Side-chain substitutions in a minibinder against a Prosthecochloris SRPBCC protein

The starting design is a 93-residue minibinder that lays an N-terminal loop and two helices against an SRPBCC domain-containing protein from Prosthecochloris.

Target sequence: MKEIRTGITIHAPRDRVWEVLTDFSRYGEWNPLIPSVTGELAVGNRLQIHIRFPLLPAMPLETVVASLVPEEQFSWRGRLVSGQVAEGVHFFELRPESDNETTFVNRELFGGVATATMIWPLQQALAEGYRRMNRALKEYIESGSCFL

Starting design: MDDYYDELFRGISPELYRQLSDLVVQFLFVYARAAERVAGLDPETARRALRYLRDTSKEPIGGIFANLDDPEAATAIVEKMRPVLAEQRALLA

A model of the two together, with the target as the first chain:
């Protein structure tokens, strides 16, 4: 199993970061990696997402919410199919550092037969996509754009 | 908020962006083809073949992302990668 893990520290309370992160209706305002999410965040629900990694074709994915712990984390499971089954679980995690400082961890675990062959060359595109999302979330919150 | 592509790839022409994207997609295709070709080989031979393809494309692909804000460097990467892709395709033909 291969993990891609990124993170960023955001100068905001955890509940503020959580509100922004779970308001899927406004993802198109700030999220360069995941411009749209349709569906409700509840374990077992299907979500329709669109995802745009750098230098890769934009693609729609259907995911299933795998976990939800309010203000701490949620995750969803997606499947890539190209004659073989490859699965990923994407985690969005918040860790409070202080009353006004939260670490956002953006990570994905990949399983399946294609991991050693396909994920390694994609690793740079995936990581850069995650880092761009992290920076955009930080900027959106810290600039006050989330209140507009 | 500015367009995602404008911020990430500032100064890169639409044509250069397409060339970089094509290179990344072609490496993915080579890996998919390699996986098909190694099916049924003994495990050690399969691992060596896949490691070779991974190792020969790891630095070129990483170089693309390290130089996204420099069009001259990105163009140089495209030119360096063409023969690498041609060699990999010939090995899998």
């Amino acid at each position: 199993m291969k993990e891609i893990r990124t993170g960023i520290t955001i100068h905001a309370p955890r509940d503020r970061v959580w509100e922004v992160l779970t308001d899927f209706s406004r993802y198109g305002e700030w999220n360069p990696l995941i411009p749209s999410v349709t569906g409700e965040l509840a374990v077992g629900n299907r979500l329709q997402i669109h995802i745009r990694f750098p230098l890769l074709p934009a693609m729609p994915l259907e995911t299933v919410v795998a976990s939800l712990v309010p203000e701490e984390q949620f995750s969803w499971r997606g499947r890539l199919v190209s004659g073989q089954v490859a699965e990923g679980v994407h985690f969005f995690e918040l860790r409070p550092e202080s009353d006004n400082e939260t670490t956002f961890v953006n990570r994905e675990l990949f399983g399946g037969v294609a991991t050693a062959t396909m994920i390694w060359p994609l690793q740079q595109a995936l990581a850069e996509g995650y880092r761009r999302m992290n920076r955009a979330l930080k900027e959106y919150i810290e600039s006050g754009s989330c209140f507009l | 908020m500015d367009d995602y592509y404008d911020e990430l790839f500032r100064g890169i022409s639409p044509e250069l962006y397409r060339q970089l994207s094509d290179l990344v997609v072609q490496f993915l295709f080579v890996y998919a083809r390699a996986a098909e070709r190694v099916a049924g080989l003994d495990p050690e031979t399969a691992r060596r073949a896949l490691r070779y393809l991974r190792d020969t494309s790891k630095e070129p692909i990483g170089g693309i992302f390290a130089n996204l804000d420099d069009p001259e460097a990105a163009t140089a990467i495209v030119e360096k990668m063409r023969p690498v892709l041609a060699e990999q395709r010939a090995l899998l033909a």

The binder's loop meets target P32, R52, P54 and R132. Helix 1 runs from target L55, whose backbone it hydrogen-bonds, to target T117, P121 and L122, while helix 2 lies along the target's stretch from T117 to E128. All structures and effects on binding described here are computed rather than measured.

The first trial, L53F in helix 2, ranks better than the starting design. Neither leucine nor phenylalanine keeps a steady contact with the target, so the contacts do not explain the gain. The substitution is carried forward in the running best.

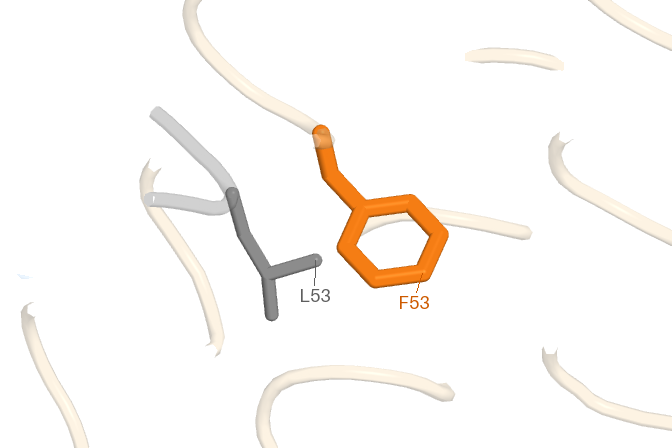
L53F, with the old side chain gray and the new one orange; target residues, blue elsewhere, are too distant to be drawn. These views use one predicted model apiece and draw its polar contacts as dashes; the discussion ignores those that don't recur across predictions.

With Y31N in helix 1, the design is predicted to bind far better. The tyrosine lies against target T117 and P121 and hydrogen-bonds to the T117 backbone, whereas asparagine rests on target M118. The pose shifts: binder Y5 gains target P54 and R132, and binder V24 gains target L56, although binder L28 and F65 lose target P121 and E128, respectively. Removing the bulky ring may let the binder settle more favorably. N31 is retained.

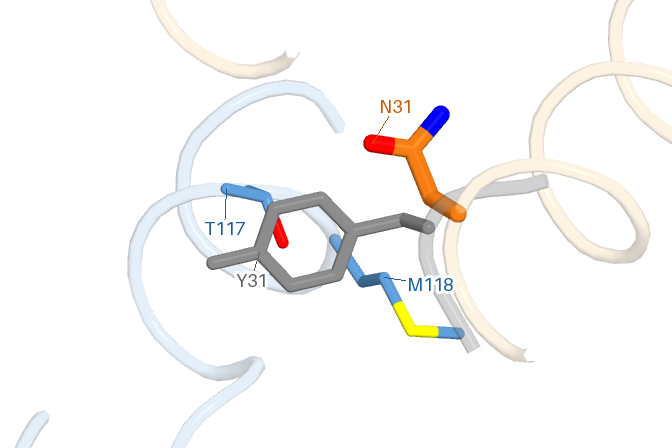
Y31N beside target T117 and M118, with the old binder laid onto the new pose.

I64V, in helix 2, ranks far worse than the running best. Isoleucine sits against target L55, which valine, one carbon smaller, hardly reaches. The backbone hydrogen bond between binder G62 and target P121 also disappears, suggesting that a small hydrophobic gap can loosen the neighboring helical turn. I64 stays.

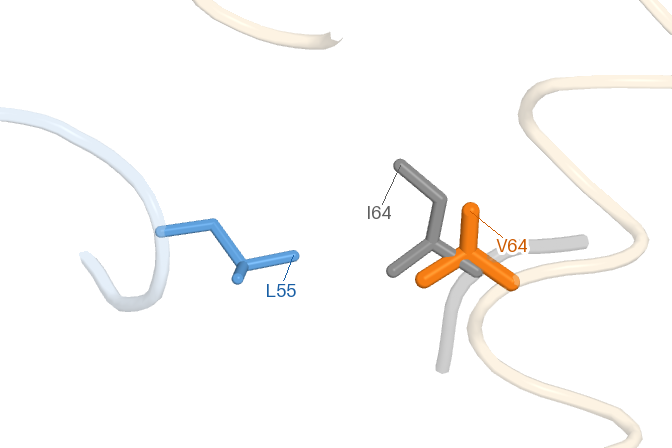
I64V next to target L55.

In the binder's loop, Y5W is predicted to bind worse. Tyrosine hydrogen-bonds to the backbone of target R52 and contacts target R52, F53, P54 and R132. Tryptophan touches only target P54 and G129. Its larger ring lacks the hydroxyl and probably cannot reproduce this combination of fit and polar anchoring, so tyrosine is kept.

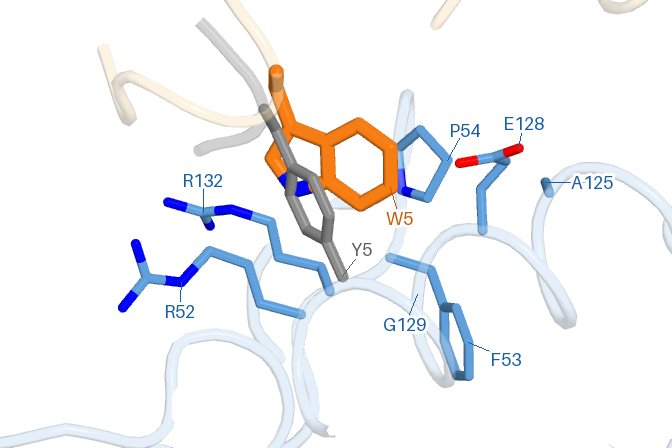
Y5W among target R52, F53, P54, G129 and R132.

The helix 2 substitution F65Q ranks worse and is dropped. Phenylalanine spans target P54, L55 and A125, while glutamine only grazes target Q124, and the bond from binder G62 to target P121 is lost. A flexible amide seems a poor replacement for a ring bridging these nonpolar side chains.

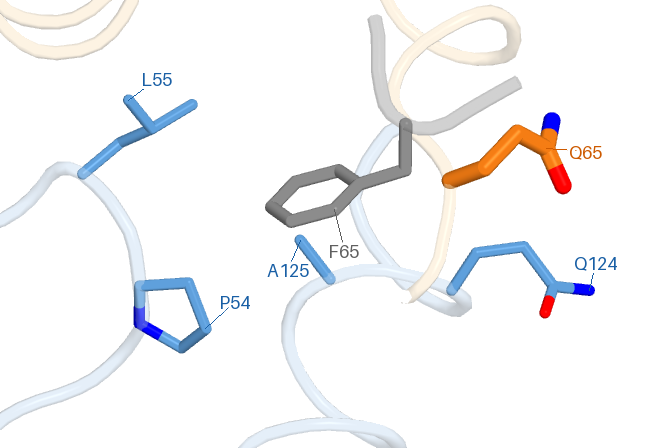
F65Q with target P54, L55, Q124 and A125.

A35L, in helix 1, is predicted to bind worse. Leucine keeps alanine's contacts with target V85 and A114 and adds V113. Elsewhere, despite some gains, binder Y5 loses its packing against target R52, binder A32 leaves target M118, and the hydrogen bond to target P121 breaks. The extra bulk may displace the rest of the interface, and alanine remains.

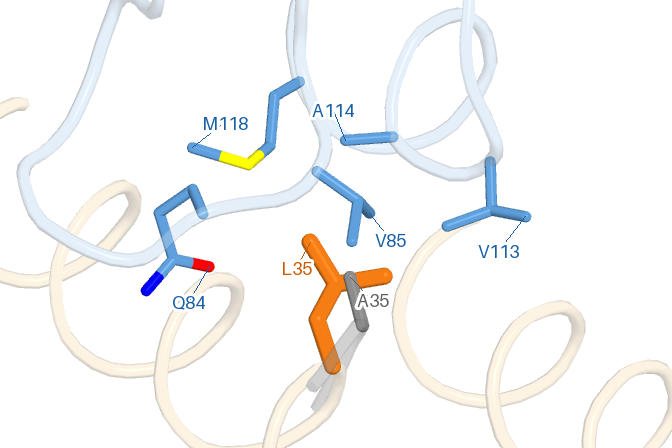
A35L near target V85, V113, A114 and M118.

The loop substitution L8G ranks far worse. Leucine contacts target P54 and E128, but glycine merely skims target R132, and binder Y5 loses its hydrogen bond to target R52 along with its contacts to P54 and R132. Glycine probably both removes hydrophobic cover and makes the loop more mobile. L8 is kept.

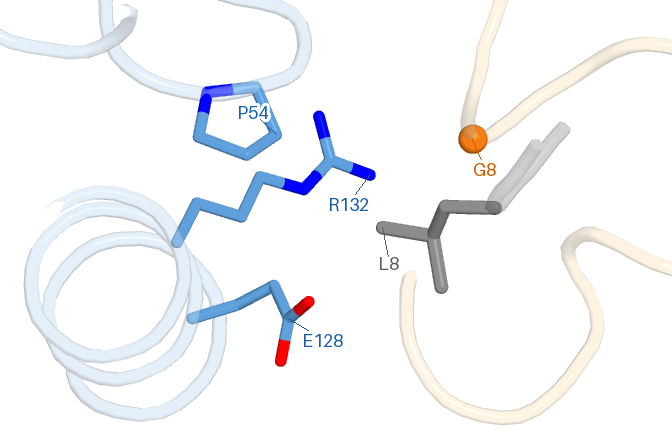
L8G with target P54, E128 and R132.

At the next loop position, F9L is predicted to bind worse and is discarded. Phenylalanine covers target P54 and L55, whereas leucine makes only marginal contact with L55. A new salt bridge between binder E7 and target R132 does not offset the losses. Hydrophobicity alone appears insufficient here, perhaps because an aromatic face reaches further and stacks well against proline.

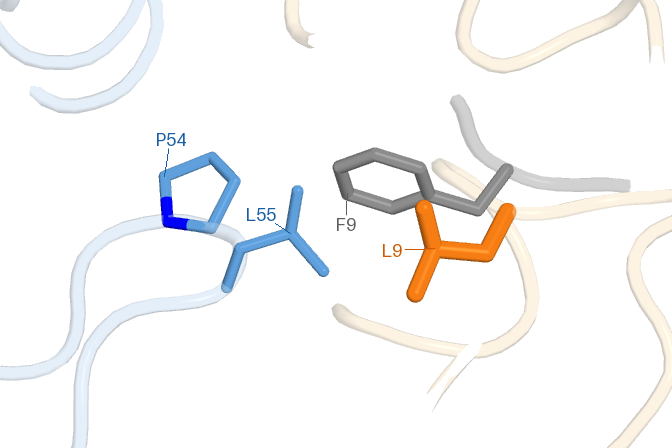
F9L beside target P54 and L55.

F27L, in helix 1, ranks worse. The ring lies against target M118, P121 and L122, while leucine finds no lasting partner. Binder L20 and L28 also lose target L55 and L56, respectively. This hydrophobic patch seems to need the reach of phenylalanine, which stays.

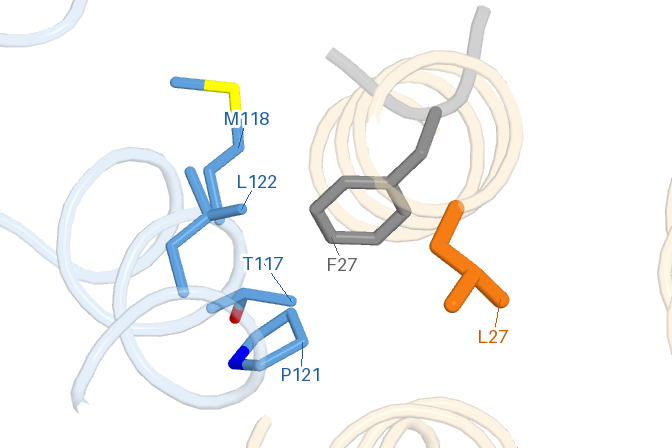
F27L facing target T117, M118, P121 and L122.

Predicted binding is far worse with N31F in helix 1. Phenylalanine keeps asparagine's contact with target M118 and adds T117, but the binder's F27, L28 and A32 lose target L122, L56 and M118, respectively. Since both tyrosine and phenylalanine rank far below asparagine, the likely problem is aromatic bulk rather than the tyrosine hydroxyl. N31 remains.

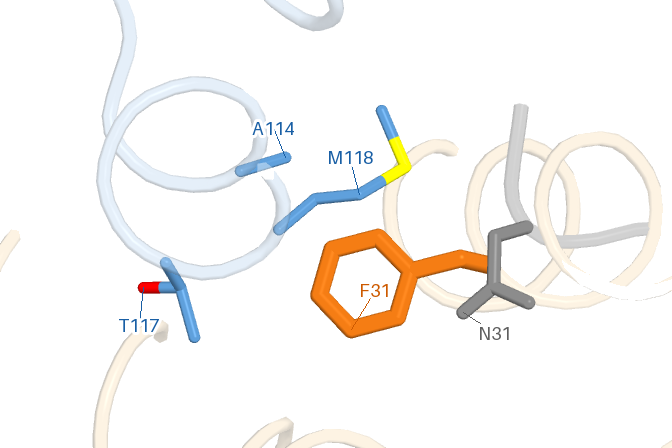
N31F with target A114, T117 and M118.

V38Y, further along helix 1, ranks about the same as the running best and is not adopted. Valine only brushes target V113, and tyrosine makes no persistent contact. The position probably lies at the rim of the interface, where a larger side chain can face solvent.

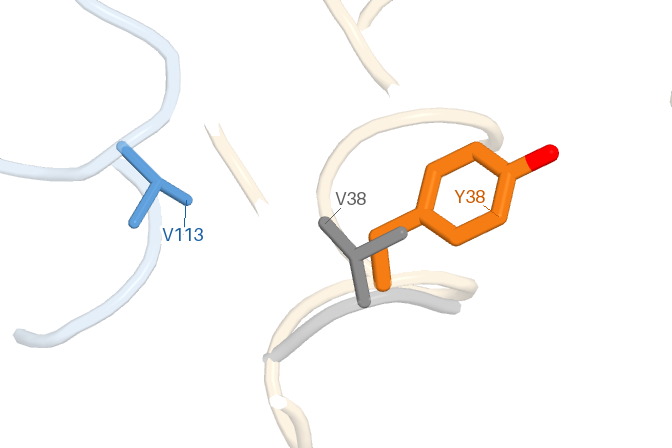
V38Y near target V113.

G62S, in helix 2, is predicted to bind better. Serine preserves glycine's backbone hydrogen bond with target P121 and also nestles against that proline. Other contacts rearrange: binder N31 moves from target M118 to T117, binder A35 from target A114 to V81, and binder L50 from target T117 to A114. A small side chain may fill spare room while restraining the helix more than glycine does. S62 joins the running best.

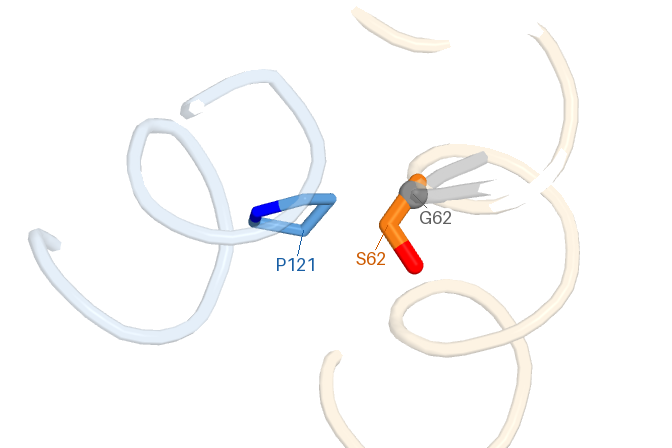
G62S beside target P121.

The trial of R47F, also in helix 2, ranks worse. Arginine scarcely meets target V113, whereas phenylalanine settles on target A116. Although other contacts form nearby, binder A35 leaves target V81 and binder Y4 loses its backbone hydrogen bond to target R132. The local gain may come at the expense of the distant loop, and R47 is kept.

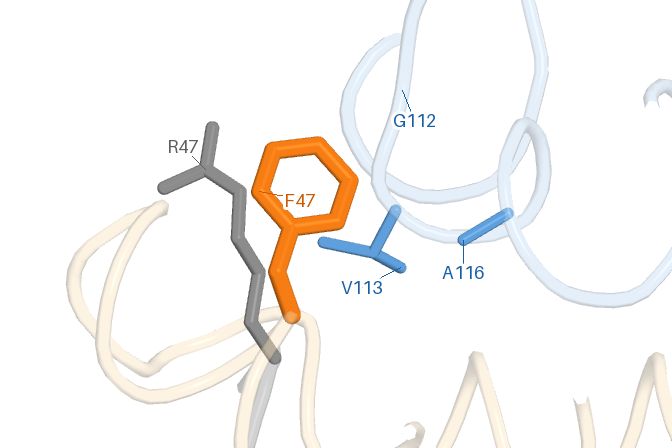
R47F with target G112, V113 and A116.

One helical turn along, L50S is predicted to bind far worse. Leucine rests on target A114, while serine only just reaches target T117. The pose shifts, and binder Y4 and Y5 lose their hydrogen bonds to target R132 and R52. Leucine, which stays, plausibly acts as a hydrophobic support that sets the binder's orientation.

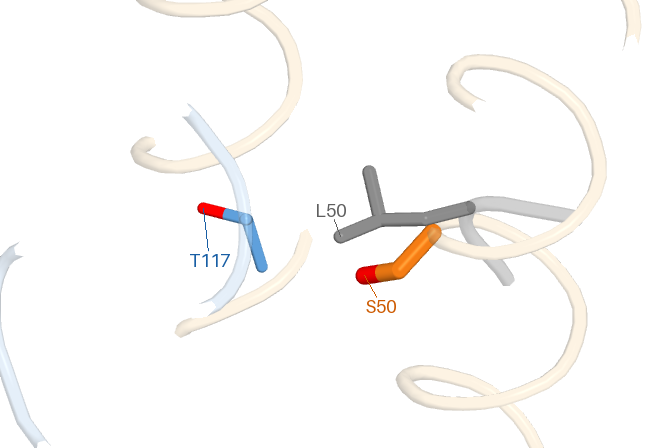
L50S near target T117, with the old binder laid onto the new pose.

A32L, in helix 1, ranks worse and is set aside. Alanine lightly touches target V81 and M118, and leucine makes fuller contact with target L80 and M118. The binder's loop rearranges, however, gaining target Q124 and E128 but losing its hydrogen bonds to target R52 and R132. As at binder position 35, added bulk seems to disturb the wider fit.

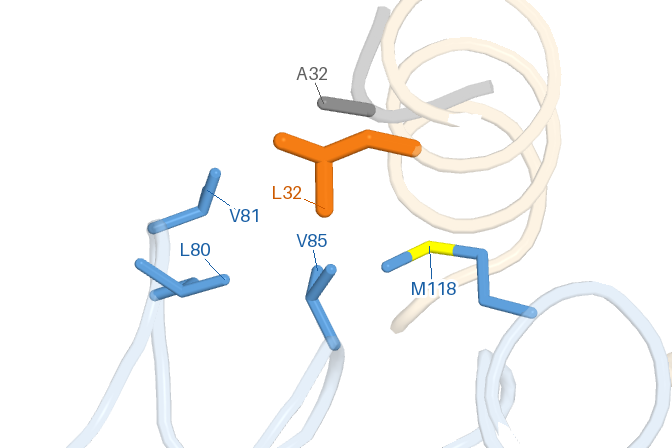
A32L among target L80, V81, V85 and M118.

With E7P in the loop, the design ranks far worse, so glutamate is retained. Both residues make only glancing contact with target R132. Binder D6 gains a salt bridge to that arginine, but binder Y4 loses target P32, and the hydrogen bonds from binder Y4 and Y5 to target R132 and R52 vanish. Proline's constrained backbone probably bends the loop away from the shape that presents these tyrosines.

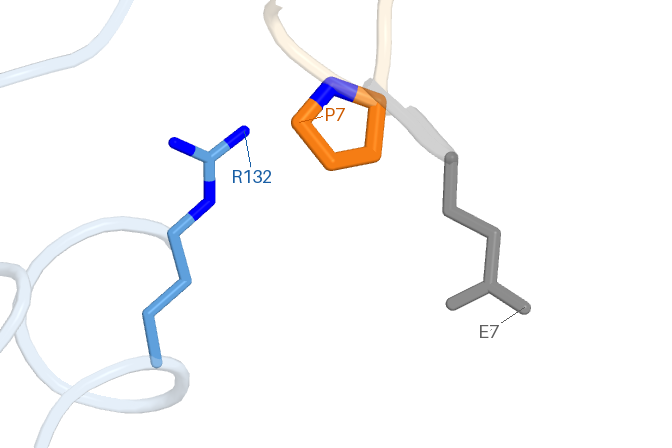
E7P beside target R132.

The best design overall combines Y31N, L53F and G62S. It is predicted to bind far better than the starting design, and its interface is modelled with confidence.

Final design: MDDYYDELFRGISPELYRQLSDLVVQFLFVNARAAERVAGLDPETARRALRYFRDTSKEPISGIFANLDDPEAATAIVEKMRPVLAEQRALLA

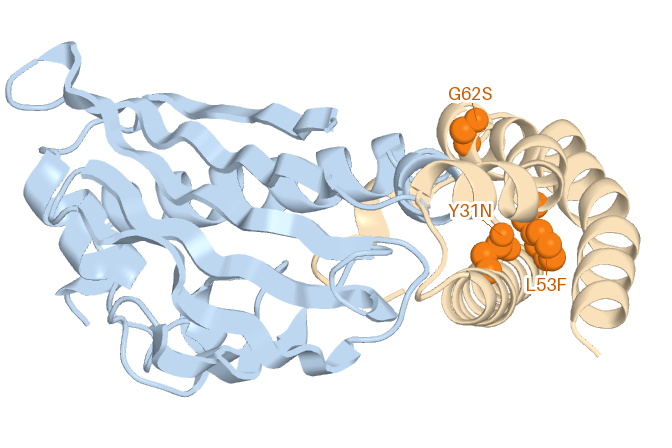
The final complex, with the target pale blue, the binder pale orange and the side chains that differ from the start as orange spheres.

Against this target, the predictions favor a binder that surrounds target P54 and L55 with large hydrophobic side chains: aromatic rings at binder positions 9 and 65, leucine at 8 and isoleucine at 64. Binder Y17, L20, S21 and V24 also contact this site, though they are untested. In the binder's loop, tyrosine is preferred at position 5, where it bonds to the backbone of target R52. Along target A114 to L122, the favored binder residues are phenylalanine at 27, leucine at 50, a compact asparagine at 31 and serine at 62, which keeps the backbone bond to target P121. Phenylalanine at binder position 53 helps without steady target contact.

The predictions disfavor shrinking these hydrophobic side chains or making them polar, placing an aromatic ring at binder position 31, enlarging the alanines at 32 and 35, putting phenylalanine at 47, and introducing proline at 7 or glycine at 8. A new local contact tends not to improve predicted binding when it costs the loop its hold on target R52 and R132.